# Mutations in a nanobody against a Devosia DUF6950 family protein

The target, a DUF6950 family protein from unclassified Devosia, has this possibly partial sequence: MSDLVTQHLRRWATTDFIWGETDCLMVLADYVLDRLGVDGAAHLRGRYRDRESCVALTGLDKGHEPVVAACCEIAGLARTIAPIRGDIGVLRLRKLEFGGLCLGDRWAAKTLDGLMMFDRPEIVAAWAVRG

The starting nanobody has this sequence: QVQLQESGGGLVQAGGSLRLSCAASGSTSSIVWMDWDRQAPGKQRELVATITRYGYTEYADSVKGRFTISRDNAKNTVYLQMNSLKPEDTAVYYCNAFALTEGFDVKEYWGQGTQVTVSS

Computed backbone of the complex, before any changes:
């Protein structure tokens, strides 16, 4: 009965963070795949196993936005300046960036510390995930 | 609830060193990362350094190579080692902490600050 956003959040809250499988990028790609049938991160899945190998493959240490943007382009997602529940994006708090799922005013991210929720965070970039 | 207390500030001559401490108390297991900020008179508060629970660090460009943030989990304390100090490092230094609450929200806590004065 719960919507797809809620189903994915429950998975994020109850599964381990595993680089290349259930990390902040892969969980967003799983959600987009589940909702739209396209996998923007197919070229990255299982291709790294820790932060070092992720950085080497993707350049994640230079910012989350270019990595997420490349995956969104592959998935055919349009940018949006007015994200709504179910859209995805890149959040910033202080010097740290997170891949996130829009819940409305709040956003959720899968992190090494588990599921985190942010109230009206800074949005570096967002993409529409619309059926 | 998280409480933060900074210490270690003082007066030092240019080229000298200081080590700041930020002792955390309360719900310290909920802290997911900690920052040092500074604010000079008449200037905006700026981020100096960040350290995450897993030891990942970031620094402002102005302090890279001179300042080192570190943590001692047993003492619930974060340190800022400040070397090669310059007069422009003069500021009040603030510790803050970001804690994960029940319901997954991230909440920010600030200390009261400690003064660092670097004389020429």
């Amino acid at each position: 009965m719960s919507d797809l956003v809620t189903q994915h959040l429950r998975r994020w809250a109850t599964t381990d963070f595993i680089w290349g499988e259930t990390d902040c990028l892969m969980v967003l790609a799983d959600y987009v795949l589940d909702r739209l049938g396209v996998d923007g991160a197919a070229h990255l899945r299982g291709r790294y196993r820790d932060r070092e190998s992720c950085v080497a493959l993707t350049g994640l240490d230079k910012g989350h936005e270019p990595v997420v943007a490349a995956c969104c382009e592959i998935a055919g997602l349009a940018r949006t300046i007015a994200p709504i529940r179910g859209d995805i994006g890149v959040l910033r708090l202080r010097k740290l960036e997170f891949g996130g799922l829009c819940l409305g005013d709040r956003w959720a991210a899968k992190t090494l510390d588990g599921l985190m929720m942010f109230d009206r965070p800074e949005i570096v970039a967002a993409w529409a995930v619309r059926g | 609830q998280v409480q933060l207390q900074e210490s270690g500030g003082g007066l030092v001559q240019a080229g000298g060193s200081l080590r700041l401490s930020c002792a955390a108390s309360g719900s310290t297991s909920s802290i997911v990362w900690m920052d040092w900020d500074r604010q000079a008179p008449g200037k905006q508060r700026e981020l100096v350094a960040t350290i995450t629970r897993y030891g990942y660090t970031e620094y402002a460009d102005s302090v890279k190579g001179r300042f080192t943030i570190s943590r001692d989990n047993a003492k619930n304390t974060v340190y800022l080692q400040m070397n090669s100090l310059k007069p422009e490092d003069t500021a009040v230094y603030y510790c803050n902490a970001f804690a994960l609450t029940e319901g997954f929200d991230v909440k920010e806590y600030w200390g009261q600050g400690t003064q660092v004065t670097v004389s020429s």

The target site combines strand residues (Leu93, Leu96, Phe98, Arg106 and Leu115 to Phe118), loop residues (Arg94, Lys95 and Leu112 to Gly114) and the helical Arg51. All structures and effects on binding described here come from computation, not experiment. Numbering is sequential along each chain rather than by an antibody scheme. Each design mutates the current lead, initially the starting nanobody, and is compared with it.

## 1. F98Y

With F98Y, predicted binding stays about the same. The binder's CDR3 Phe98 packs against target Leu93 and Arg94. Tyrosine keeps the Leu93 contact and hydrogen-bonds to Arg94 instead, apparently an even trade. The mutation is not kept.

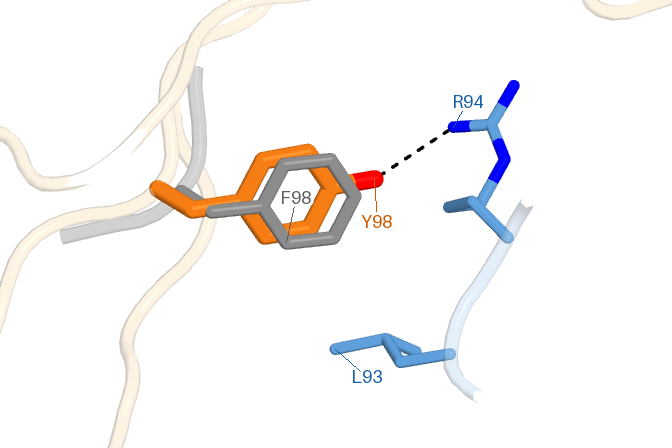
F98Y beside target Leu93 and Arg94, with the old side chain gray, the new one orange and target residues blue. Dashes in these pictures mark polar contacts in a single prediction; the description keeps to bonds found in a majority of the models.

## 2. L100F/G103D

The L100F/G103D variant is predicted to be a far worse binder than the current lead. In CDR3, Leu100 rests on target Met116, while Gly103 only grazes target Arg106 and Met117. The variant cannot be placed reliably on the target, so no new contacts explain the loss. Both mutations are dropped.

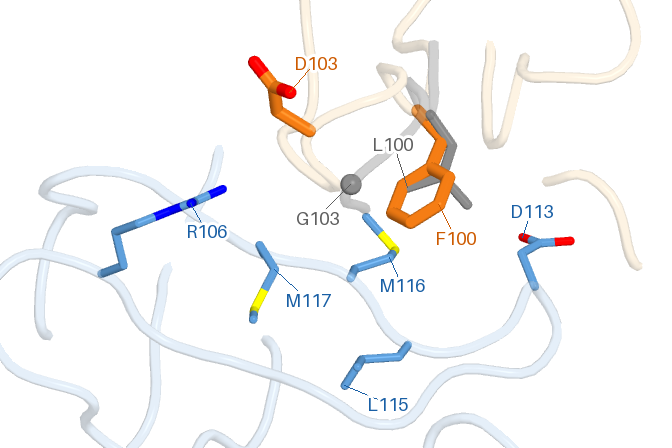
L100F/G103D with target Arg106, Asp113 and Leu115 to Met117.

## 3. V32A/D35N

In this binder, V32A/D35N boosts predicted binding. In CDR1, Ala32 keeps valine's contact with target Asp113 but loses Met116, and Asn35 gives up aspartate's salt bridge to target Arg94. Other binder residues step in: Trp33 reaches Met116, Leu100 reaches Asp113, and Asn96 hydrogen-bonds to Arg94. This resettling may outweigh the losses, although neither mutation can be credited alone. The design becomes the current lead.

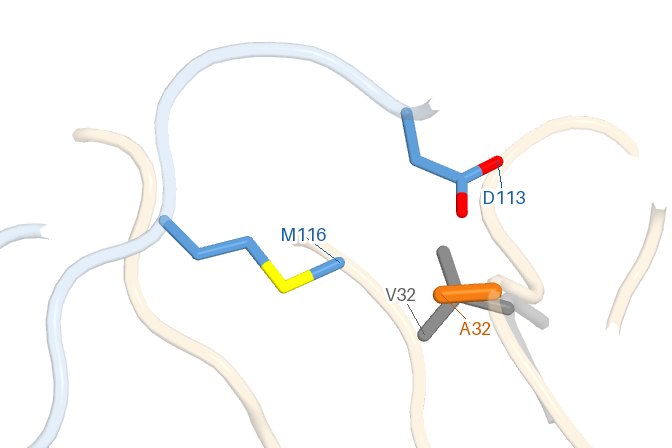
V32A beside target Asp113 and Met116.

## 4. F104R

F104R gives an expected gain in affinity. The CDR3 phenylalanine packs against target Ala13 and Leu115. Arginine instead hydrogen-bonds to the backbone of target Asp113 and Leu115, and the main-chain bond to target Met117 survives. Binder Leu100 loses its Asp113 contact. A long hydrogen-bond donor seems to suit this exposed backbone better than a nonpolar ring. F104R joins the current lead.

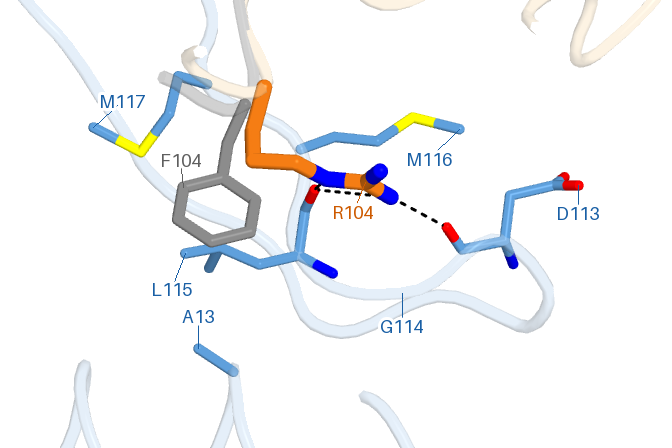
F104R with target Ala13 and Asp113 to Met117.

## 5. Y56N/D105S

The Y56N/D105S variant is modelled as a weaker binder than the current lead. In CDR2, Asn56 still packs against target Arg51 but lacks tyrosine's hydrogen bond to it. In CDR3, Ser105 reduces aspartate's salt bridge with target Arg106 to a hydrogen bond. Either change could account for the loss, and neither is kept.

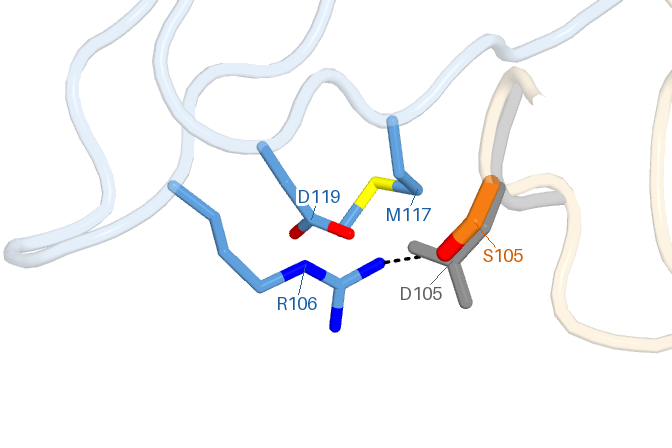
D105S with target Arg106, Met117 and Asp119.

## 6. R53P

The sequence containing R53P is predicted to bind more loosely. The CDR2 arginine forms a salt bridge with target Asp113, which proline scarcely reaches. Binder Ala32 also loses Asp113, although binder Tyr59 gains a backbone hydrogen bond to target Lys95. The missing charge pair is the likely cause, and proline may also constrain the loop. Arg53 stays.

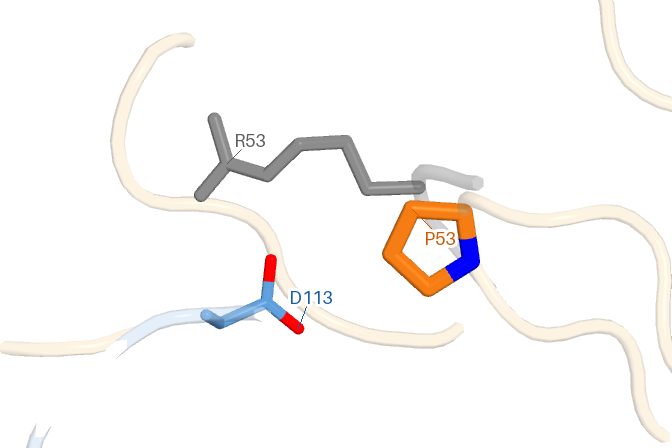
R53P beside target Asp113.

## 7. L100I/D105W

With L100I/D105W, computed binding holds roughly steady. Ile100 keeps leucine's contact with target Met116 and adds Asp113. Trp105 exchanges the salt bridge with target Arg106 for packing against that residue and target Met117, Phe118 and Asp119. Broader packing may offset the lost charge pair. The current lead is unchanged.

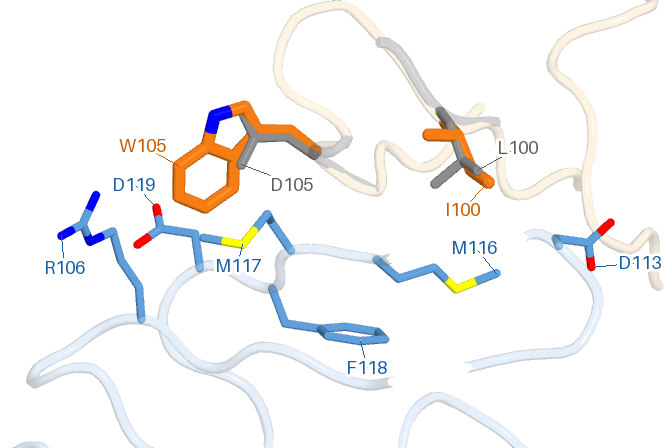
L100I/D105W with target Arg106, Asp113 and Met116 to Asp119.

## 8. D105F/E108S

The D105F/E108S variant looks neither better nor worse than the current lead in predicted binding. Phe105 lies against target Arg106 and Met117 in place of the salt bridge. Ser108, also in CDR3, loses glutamate's salt bridge to target Arg94 and makes no consistent contact. Neither charge pair appears essential, at least with an aromatic ring at position 105. The mutations are not kept.

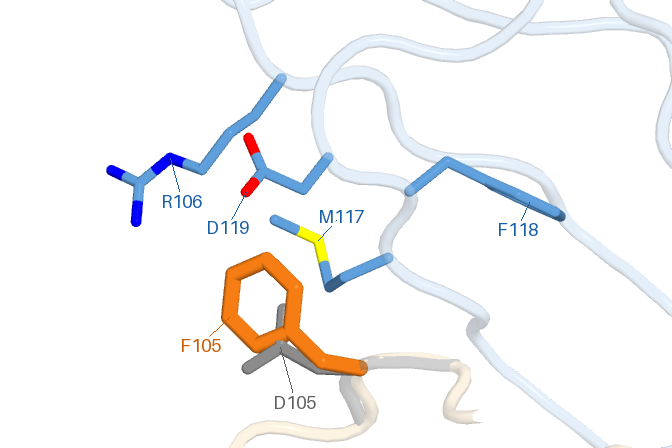
D105F with target Arg106 and Met117 to Asp119.

## 9. R53W/Y56F

R53W/Y56F sharply reduces predicted binding. The salt bridge to target Asp113 and the hydrogen bond to target Arg51 both disappear, and the binder shifts. Trp53 now packs against target Leu96, Phe98, Thr111, Met116 and Phe118, with a main-chain bond to Leu112. Phe56 meets target Trp19, Arg51, Val55, Leu60 and Asp61. Meanwhile, binder Trp33 loses target Phe98 and Met116, and binder Tyr54 leaves target Leu112. The new packing seems a poor substitute for the original arrangement, and both mutations are dropped.

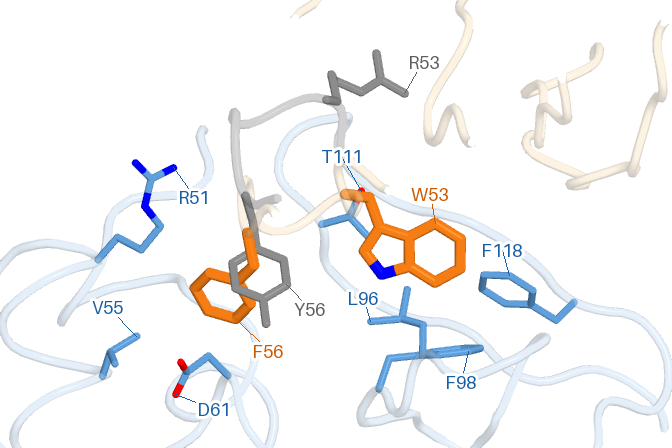
R53W/Y56F with target Arg51, Val55, Asp61, Leu96, Phe98, Thr111 and Phe118, showing the old binder laid onto the new pose.

## 10. W33L/T52F

W33L/T52F brings a large expected loss in affinity. The CDR1 Trp33 covers target Leu93, Leu96, Phe98 and Met116, whereas the CDR2 Thr52 just brushes Leu96. The variant has no dependable binding position. Leucine may underfill this hydrophobic patch, or phenylalanine may crowd it, but no contacts settle the question. Neither mutation is kept.

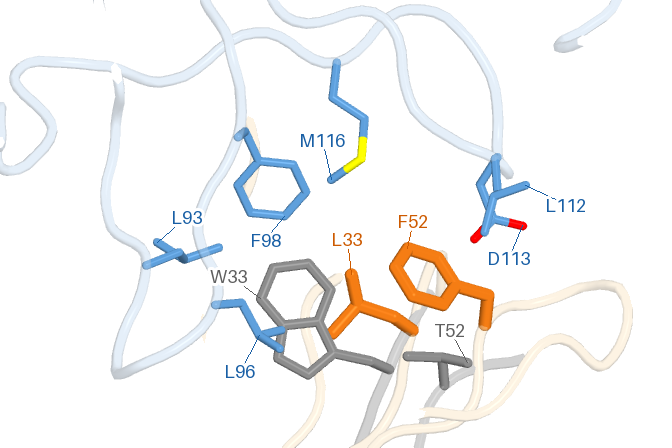
W33L/T52F with target Leu93, Leu96, Phe98, Leu112, Asp113 and Met116.

## 11. N35Y/Y56N

The N35Y/Y56N variant is modelled as a much weaker binder than the current lead. Tyr35 packs against target Arg94, which Asn35 hardly reaches, and binder Asn96 loses its hydrogen bond to that arginine. Asn56 gives up tyrosine's hydrogen bond and most of its contact with target Arg51. The loss exceeds that of design 5, which shares Y56N, hinting that bulk at position 35 is costly. Both mutations are dropped.

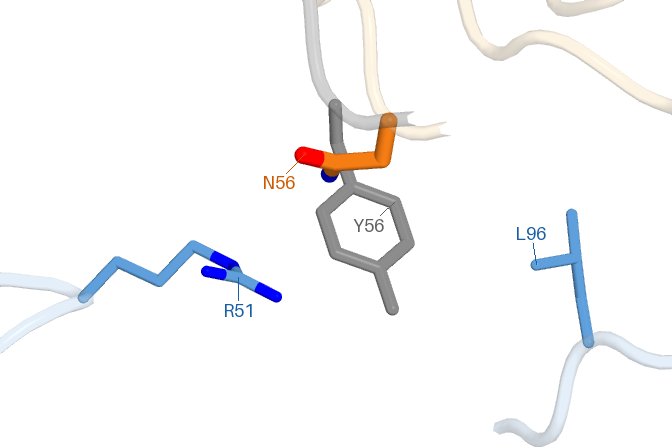
Y56N beside target Arg51 and Leu96.

## 12. R104G/V106P

The sequence containing R104G/V106P is expected to bind less tightly. Gly104 keeps the main-chain bond to target Met117 but loses arginine's bonds to the target Asp113 and Leu115 backbone. Binder Val106, in CDR3, packs against target Met116 and Phe118 and also bonds to the Met117 backbone. Proline contacts target Leu93 and Phe118 but, lacking an amide hydrogen, loses that bond. Both changes plausibly loosen the pairing with this strand, and neither is kept.

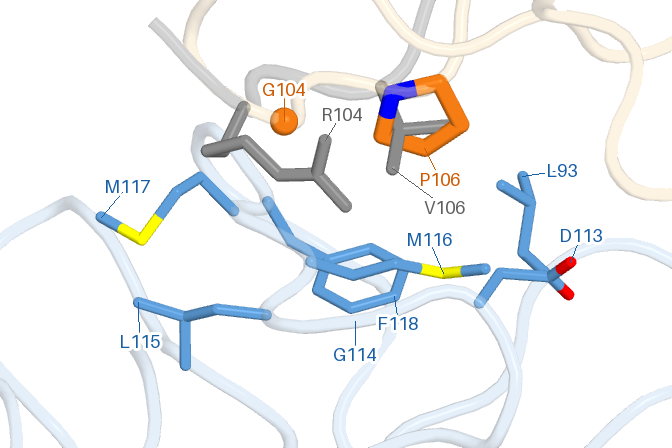
R104G/V106P with target Leu93 and Asp113 to Phe118.

## 13. T52P/Y54G

With T52P/Y54G, predicted binding goes down. In CDR2, Pro52 loses threonine's marginal contact with target Leu96. Tyr54 packs against target Leu112 and hydrogen-bonds to its backbone, while glycine retains only a faint contact. Removing that side chain may explain the loss, but both mutations could also alter the loop's shape. The current lead stands.

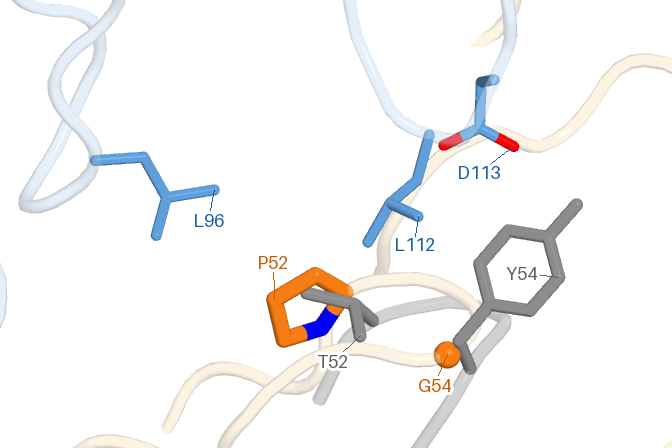
T52P/Y54G with target Leu96, Leu112 and Asp113.

## 14. F98N/D105S

The F98N/D105S variant looks like a worse binder than the current lead in the prediction. Binder Asn98 loses phenylalanine's packing against target Leu93 and Arg94, and Ser105 again offers target Arg106 only a hydrogen bond. Binder Asn96 also loses its bond to Arg94, and binder Val106 releases target Met117 and Phe118. The ring at position 98 may brace its neighbours, though D105S could contribute to the loss. Both mutations are dropped.

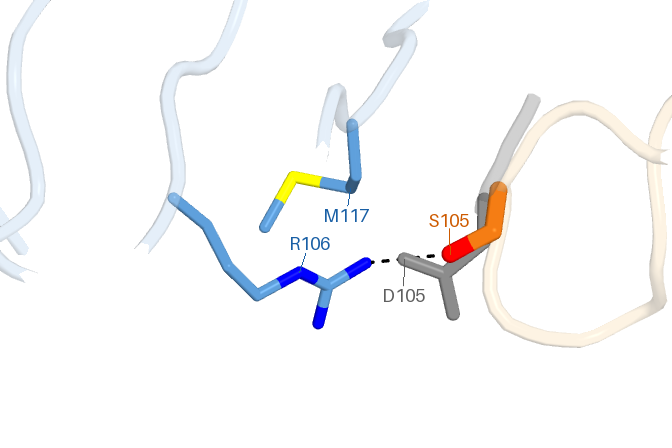
D105S beside target Arg106 and Met117.

## 15. W33F/Y54D

In this binder, W33F/Y54D strengthens predicted binding. Phe33 keeps target Leu93 and Leu96, gives up target Phe98 and Met116, and adds Arg94. Asp54 still packs against target Leu112 but trades tyrosine's backbone hydrogen bond for a salt bridge with target Arg51. Binder Val106 also gains target Leu93. The new charge pair is a plausible source of the gain, although the mutations are not tested separately. The design becomes the current lead.

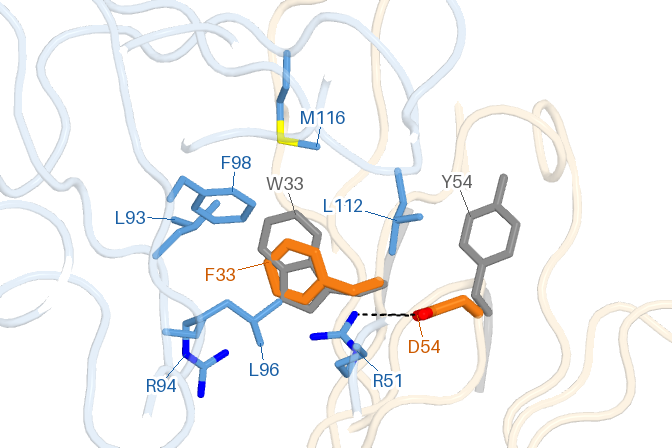
W33F/Y54D with target Arg51, Leu93, Arg94, Leu96, Phe98, Leu112 and Met116.

## 16. R53K/F98Y

R53K/F98Y makes no real difference to expected affinity. Lys53 preserves the salt bridge to target Asp113 without arginine's additional packing, and Tyr98 contacts target Leu93 and Arg94 as phenylalanine does. Binder Glu108 loses its salt bridge to Arg94. Conserving the charge and the ring appears sufficient, and the current lead is unchanged.

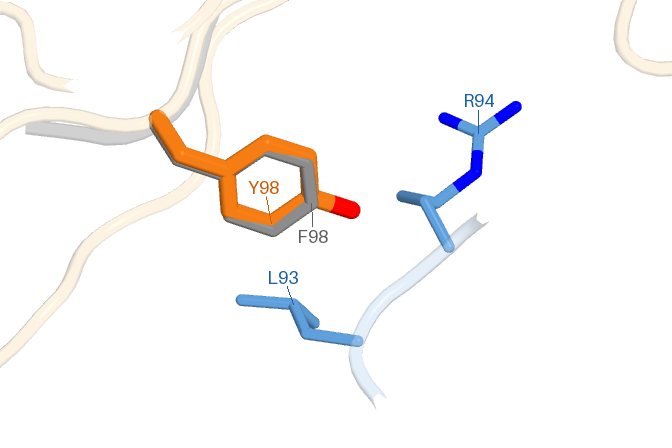
F98Y beside target Leu93 and Arg94.

## The best design

Design 15 is the best overall, carrying V32A/W33F/D35N/Y54D/F104R. It is predicted to bind far better than the starting nanobody, and its interface is modelled with confidence.

Its sequence is: QVQLQESGGGLVQAGGSLRLSCAASGSTSSIAFMNWDRQAPGKQRELVATITRDGYTEYADSVKGRFTISRDNAKNTVYLQMNSLKPEDTAVYYCNAFALTEGRDVKEYWGQGTQVTVSS

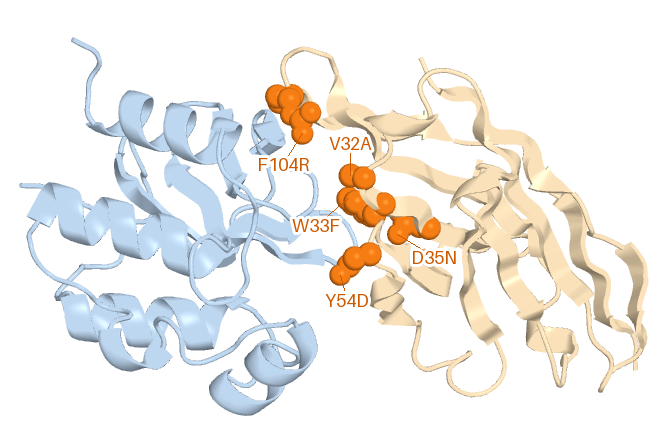
The final complex, with the target pale blue, the binder pale orange and side chains that differ from the start as orange spheres.

## What the predictions favor

The predictions favor aromatic rings at binder positions 33 and 98, covering target Leu93 and Arg94, with position 33 also reaching Leu96. Along the target's Leu115 to Phe118 strand, they favor leucine or isoleucine at binder position 100, Arg104 donating hydrogen bonds to the backbone, and Val106 with its main chain free to bond to Met117.

In CDR2, the favored pattern is arginine or lysine at position 53 facing target Asp113, with Asp54 and Tyr56 against target Arg51. Small residues at binder positions 32 and 35 do well together. Position 105 appears to accept either aspartate or an aromatic ring against target Arg106, and the salt bridge from binder Glu108 seems dispensable.

Proline at binder position 53 is disfavored on its own. The other warnings come from paired mutations and are less certain: proline at 52 or 106, glycine at 54 or 104, bulky rings at 35, 52, 53 or 100, aspartate at 103, serine at 105, loss of the ring at 33 or 98, and replacement of Tyr56.